Shaping a nanobody against a bacterial MmcQ/YjbR family protein

The target was a bacterial DNA-binding protein of the MmcQ/YjbR family. Its site combined several strands with neighboring helices and loops, and the binder was a nanobody of 116 residues.

Target sequence: MRANDFRRIALRMTDAIEGAHMGHPDFRVNGRIFATLHPDNKYGMVKLTPDAQQKFVRENPSSFTPENGAWGRQGCTRVQLTAVDEDTLGEAMTLAWQDAVKKRAAGRSKIKRPASPRRPSRKR

Starting nanobody sequence: QVQLQESGGGLVQAGGSLRLSCAASGNTSSIGIMGWYRQAPGKEREFVAGIIGDYKGYADSVKGRFTISRDNAKNTVYLQMNSLKPEDTAVYYCAALSTEDMVMYWGQGTQVTVSS

Predicted complex (target, then binder):
Amino acid sequence: MRANDFRRIALRMTDAIEGAHMGHPDFRVNGRIFATLHPDNKYGMVKLTPDAQQKFVRENPSSFTPENGAWGRQGCTRVQLTAVDEDTLGEAMTLAWQDAVKKRAAGRSKIKRPASPRRPSRKR
Amino acid sequence: QVQLQESGGGLVQAGGSLRLSCAASGNTSSIGIMGWYRQAPGKEREFVAGIIGDYKGYADSVKGRFTISRDNAKNTVYLQMNSLKPEDTAVYYCAALSTEDMVMYWGQGTQVTVSS
């Protein structure tokens, strides 16, 4: 697949908008990045849960690898655009979008009462 | 949650130098990218310089004049601005991208004014 195919699939997600960081395209829902394009246009990235990342990497090792360091440990998953097919990318993109939307909902409920973990969060 | 505080802005004559600092606090272990953006009056916010790991990136308009650096022990990023021009006049914003929540955090900005 090509960079424009990746962009098209990301922007089909509900409420997705395109932004950028350091001049590289990113795709956001409610202010959270769920996917990016690398500057070389050879790779994309999808932010999966660590469990979903492990599954995709195990089942599609030519197409999906963890990003380096803390990015990879947190679920940022590099996508080899020349190797991935549209259906597999569509599945990964949907899961990335769902994770970003789910985190938004959880964060909002906390603001309303001891919710959710209790207040503008403070991670230690 | 990451908080960012810029410092080092001010008034300087064309050809002069300034050094901006941005100190991060809060969940600093989650910060994957730090960088600088600027916004001149009536213009959109634009990328200036950024650092991810050992990689440093610059906008074409500042290459060779500005240098970004990072002190990981202090969770601080610096922007050394040399050979300043009136066109560099703007509010300079520090930004950080968290690997945990994938949200971009912004400082309040520091004014840089370059007089001719």

All structures and binding outcomes described here were predicted by computer, not measured. Residues are numbered sequentially along each chain, not by an antibody scheme.

At the start, the nanobody's I33 in CDR1, I52 and Y55 in CDR2, and framework residues Y37 and F47 gathered around the target's loop residue M22. CDR3 lay against the target's strand residues H21, R32 and I33 and its helical W71. Each candidate was made from, and compared with, the best design so far, called the working design.

The sequence containing E100→V, in CDR3, was predicted to bind the target more tightly. Both glutamate and valine only grazed the target's K47, Q74 and K103, so the contacts did not explain the gain, although the binder shifted its position. Valine was carried into the working design.

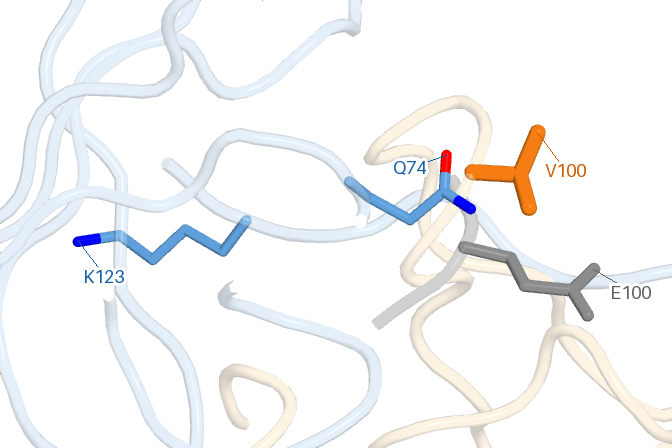
E100→V near the target's Q74 and K123, with the old side chain in gray, the new one in orange and target residues in blue. Dashes in these pictures mark polar contacts in a single prediction; the description keeps to bonds found in a majority of the models.

When D101→W was modeled in CDR3, the complex was destabilized. Either residue made a backbone hydrogen bond to the target's R32, but the binder moved and its I52 lost contact with the target's W71. The large indole ring may have disturbed the fit, or the aspartate's charge may have suited this basic neighborhood. Aspartate stayed.

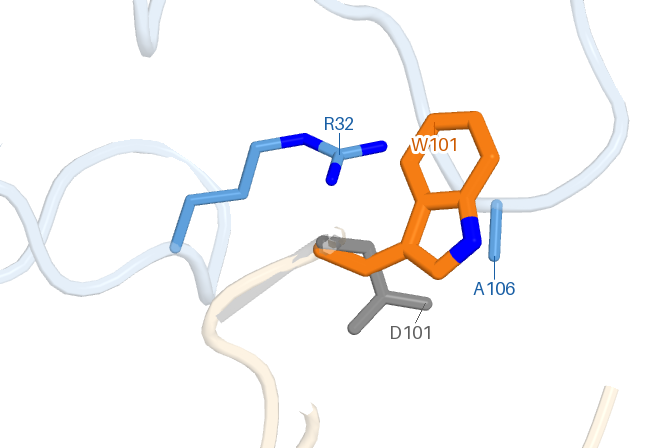
D101→W beside the target's R32 and A106.

In CDR2, the G57→V change did not appreciably alter predicted affinity. Valine rested against the target's M22, which glycine had scarcely reached. There was evidently room for a side chain, but a small hydrophobic contact was not enough to help, and the mutation was set aside.

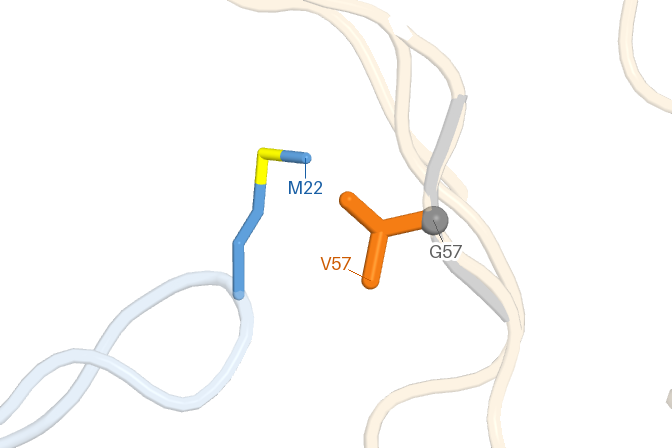
G57→V beside the target's M22, with the old binder superimposed on the new pose.

The L97→M variant's predicted grip on the target was looser than before. At this CDR3 position, methionine met the same target residues as leucine: H21, I33 and W71. The difference may have lain in shape, since a branched leucine can fill a hydrophobic recess more snugly than a flexible, unbranched chain. Leucine was retained.

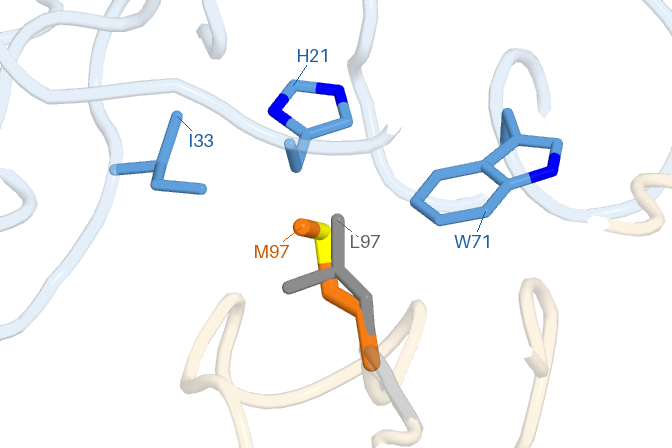
L97→M among the target's H21, I33 and W71.

With the working design as the baseline, G32→W in CDR1 together with Y105→W in CDR3 lowered predicted affinity sharply. The binder's G32 had only brushed the target's W71, and Y105 had made no consistent contact. The double mutant could not be placed reliably on the target. Tryptophan in place of glycine might have crowded the interface or strained the loop, but the two mutations could not be judged separately, and both were dropped.

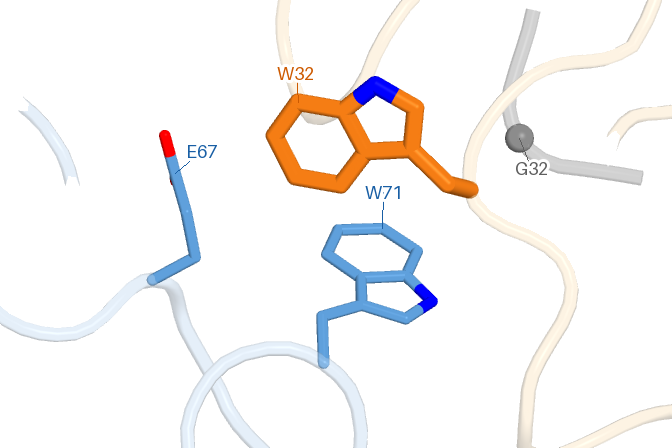
G32→W near the target's E67 and W71.

The sequence containing S98→D, in CDR3, was predicted to bind much more loosely. Serine had lightly touched the target's W71, whereas aspartate made no lasting contact. The binder shifted, and its neighboring L97 came away from the target's H21. Serine, which was kept, may have mattered chiefly by supporting the shape of the loop.

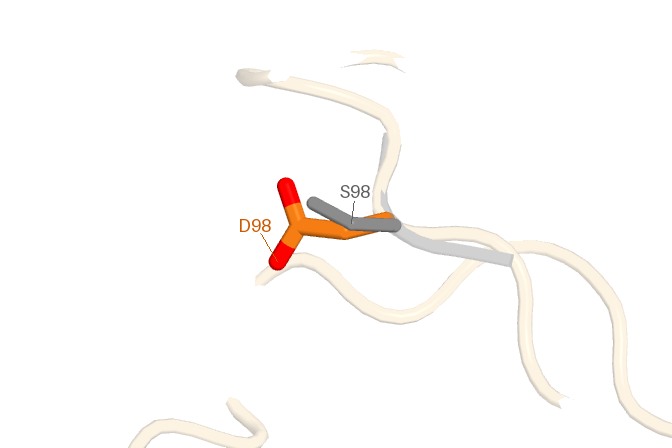
S98→D, with no target residue close enough to be drawn.

When L97→Y was modeled, the complex was strongly destabilized. Leucine's packing against the target's H21, I33 and W71 gave way to a model with no dependable binding arrangement. The long, rigid ring and its hydroxyl were probably too much for this space, and leucine again remained.

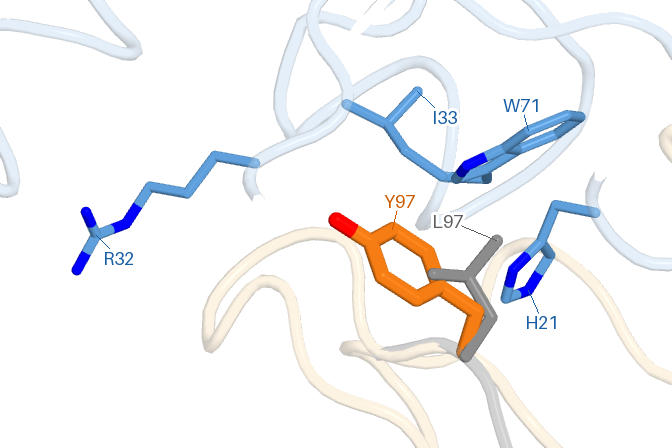
L97→Y with the target's H21, R32, I33 and W71.

Within the binder, the paired changes G50→Y in CDR2 and L97→I left predicted affinity about the same. Isoleucine preserved leucine's three partners, while tyrosine lay against the target's M22 and H24, where glycine had only skimmed M22. As the binder moved, its Y37 gained packing against M22 and its I52 lost it. The result was consistent with a branched aliphatic residue suiting position 97, though one mutation could have masked the other. Neither was adopted.

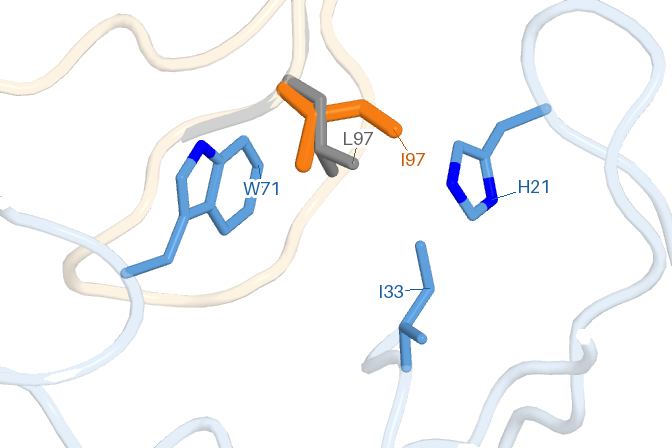
L97→I among the target's H21, I33 and W71.

With G57→K and the CDR3 mutation M104→F together, the modeled grip on the target was tighter than before. Lysine packed against the target's M22 and hydrogen-bonded to its backbone, pairing a long hydrocarbon stem with a polar tip that valine had lacked. In the working design, M104 had made only glancing contact with the target's R28. In the shifted complex, phenylalanine spread across H21, R28 and I33, as a flat ring can over neighboring strand side chains. Either mutation or both could have supplied the gain, and both entered the working design.

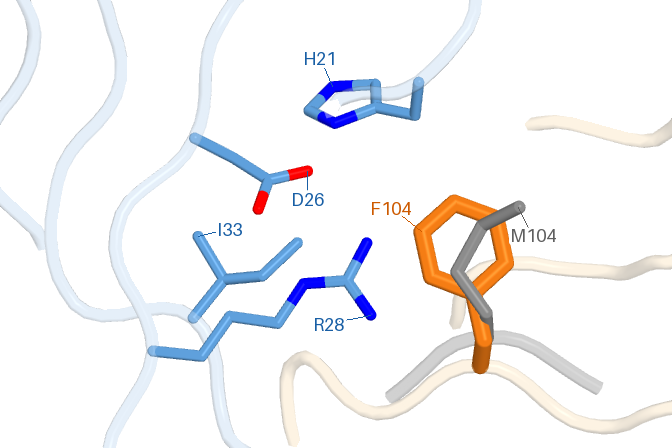
M104→F with the target's H21, D26, R28 and I33.

Relative to this new baseline, I51→L and K57→N, both in CDR2, lowered predicted affinity. Position 51 remained marginal to the target's M22. Asparagine kept the hydrogen bond to the M22 backbone but lost lysine's packing, while the binder shifted and its Y37 gained a bond to the same backbone. Hydrogen bonding thus seemed not to replace the longer side chain's contact, although I51→L may have shared in the loss. The pair was discarded.

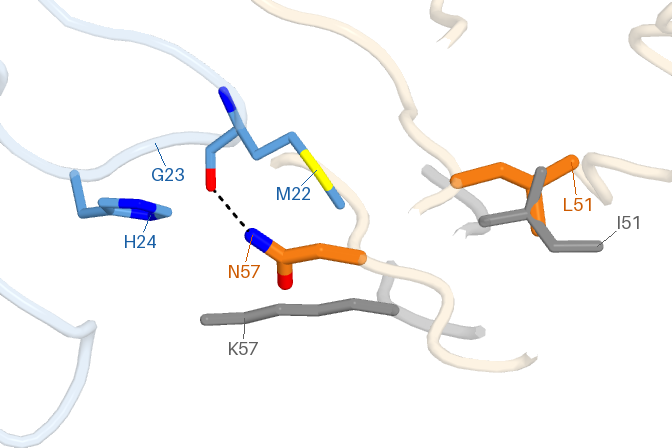
K57→N and I51→L near the target's M22, G23 and H24.

The sequence containing Y55→F, in CDR2, was predicted to bind with essentially unchanged tightness. In this comparison tyrosine lay at the fringe of the target's M22, and phenylalanine made no regular contact. The hydroxyl appeared to contribute little, and the working design stayed as it was.

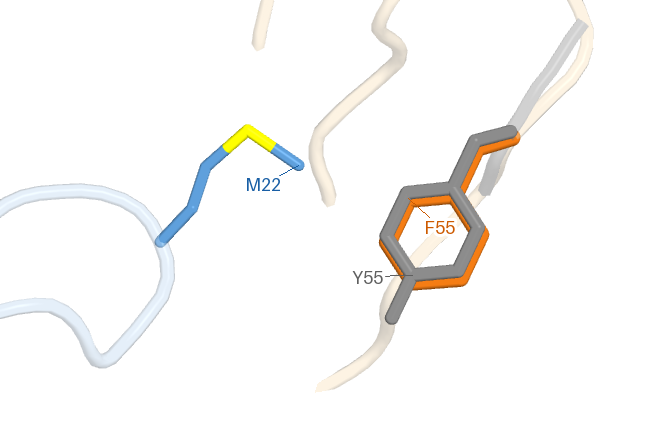
Y55→F near the target's M22.

When V103→P was modeled in CDR3, the complex was greatly destabilized. Valine had packed against the target's R32, and the proline variant had no trustworthy placement. Proline lacks an amide hydrogen and restricts the backbone, so it may have distorted the adjoining stretch, where the binder's D101 and M102 hydrogen-bonded to the target's R32 and I33. Valine was kept.

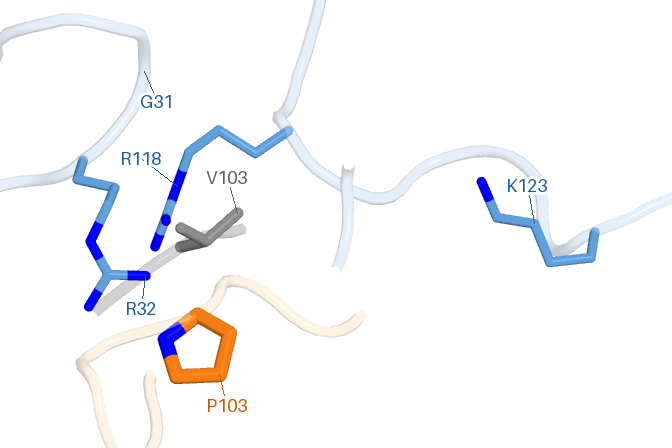
V103→P with the target's G31, R32, R118 and K123.

In the binder's CDR1, the I33→R change greatly decreased predicted affinity. Arginine kept isoleucine's contacts with the target's M22 and W71, reached H24 and hydrogen-bonded to H21. The binder also moved: its K57 lost the bond to the M22 backbone and packed on the target's G23, while its Y37 gained a bond to that backbone. The added contacts probably could not repay the cost of lodging a long, charged group between two hydrophobic residues. Isoleucine stayed.

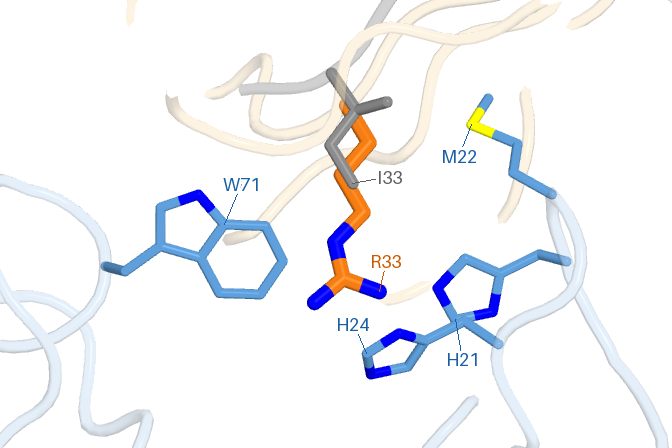
The binder's I33→R among the target's H21, M22, H24 and W71.

The T99→I variant's predicted grip was tighter than before. At this CDR3 position, threonine had packed only against the target's W71, whereas isoleucine covered A70, W71 and Q74. Exchanging a hydroxyl for a longer nonpolar branch plausibly suited this helical surface, even though the binder shifted and its M102 gave up contact with W71. Isoleucine joined the working design.

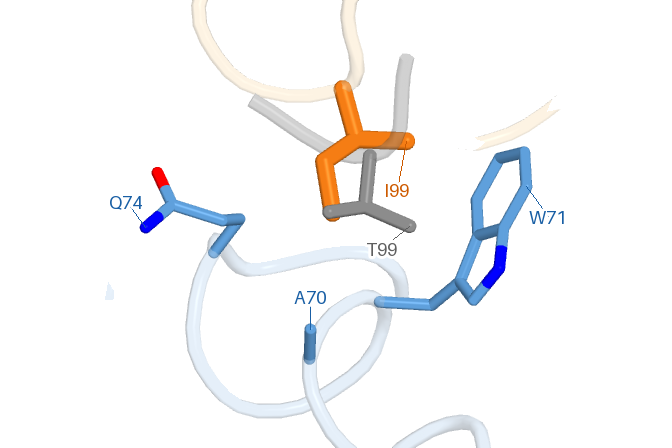
T99→I against the target's A70, W71 and Q74.

Against that baseline, I99→V lowered predicted affinity. Valine, one carbon shorter, still met the target's W71 and Q74 but no longer reached A70. The binder's M102 regained W71 without making up the difference. Together with the threonine comparison, this suggested that reach along the helix mattered, and isoleucine was retained.

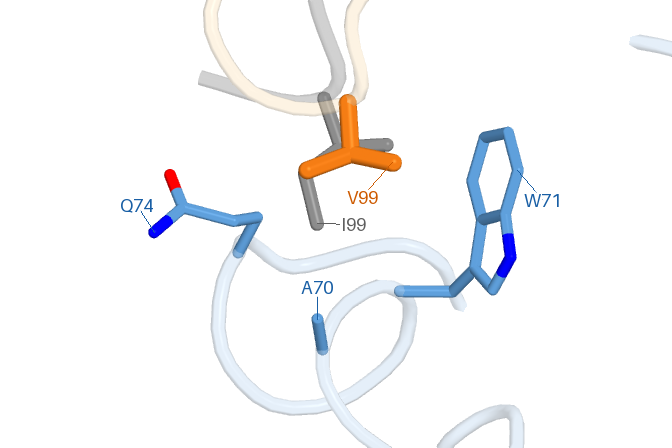
I99→V beside the target's A70, W71 and Q74.

The sequence containing D101→W, now in the updated working design, was predicted to bind more loosely. The backbone hydrogen bond to the target's R32 persisted, and tryptophan added packing against the target's K103. The contacts did not account for the loss, but its occurrence in two backgrounds suggested that aspartate's small size or negative charge was useful. Aspartate remained.

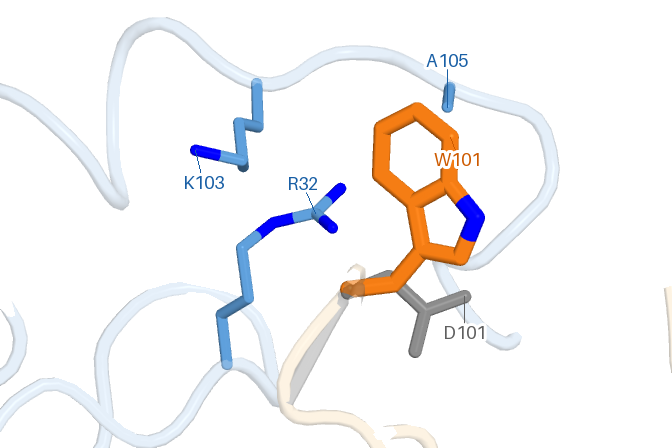
D101→W with the target's R32, K103 and A105.

The best design overall carried G57→K, T99→I, E100→V and M104→F. It was predicted to bind far better than the starting nanobody, with a confidently modeled interface.

Final nanobody sequence: QVQLQESGGGLVQAGGSLRLSCAASGNTSSIGIMGWYRQAPGKEREFVAGIIGDYKKYADSVKGRFTISRDNAKNTVYLQMNSLKPEDTAVYYCAALSIVDMVFYWGQGTQVTVSS

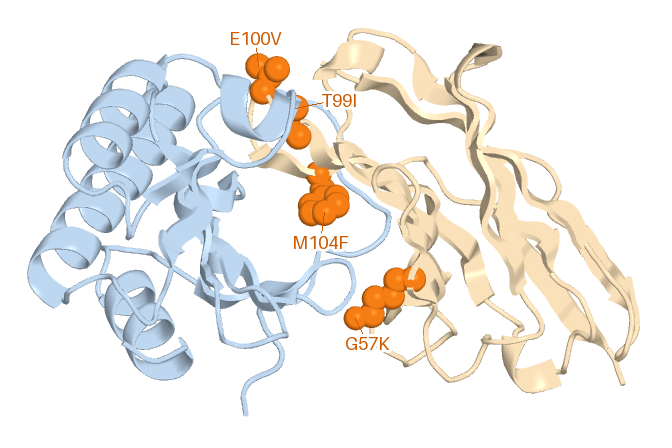
The whole final complex, with the target in pale blue, the binder in pale orange and the side chains that differ from the start as orange spheres.

Taken together, the predictions favored a binder that enclosed the target's M22 and covered the surface from H21 and I33 to W71 with well-fitted nonpolar side chains. The binder's I33, F47, I52 and Y55 surrounded M22, and K57 added both packing and a hydrogen bond to its backbone. Position 97 favored a branched aliphatic residue against the target's I33 and W71, and position 99 favored isoleucine, long enough to span A70, W71 and Q74. An aromatic ring at 104, adopted together with K57, covered the target's H21, R28 and I33.

The predictions also favored preserving the CDR3 backbone, through which the binder's V100, D101 and M102 hydrogen-bonded to the target's K103, R32 and I33, respectively. Valine was preferred to glutamate at 100. The side chain of M102, which was never varied, lay against the target's I33, K47 and C76, and V103 lay against R32. The binder substitutions to avoid were arginine at 33, methionine or tyrosine at 97, aspartate at 98, tryptophan at 101, proline at 103, and the paired tryptophans at 32 and 105. Extra contacts alone did not ensure better predicted binding, which seemed to depend on side chains whose size and polarity matched the surface they met.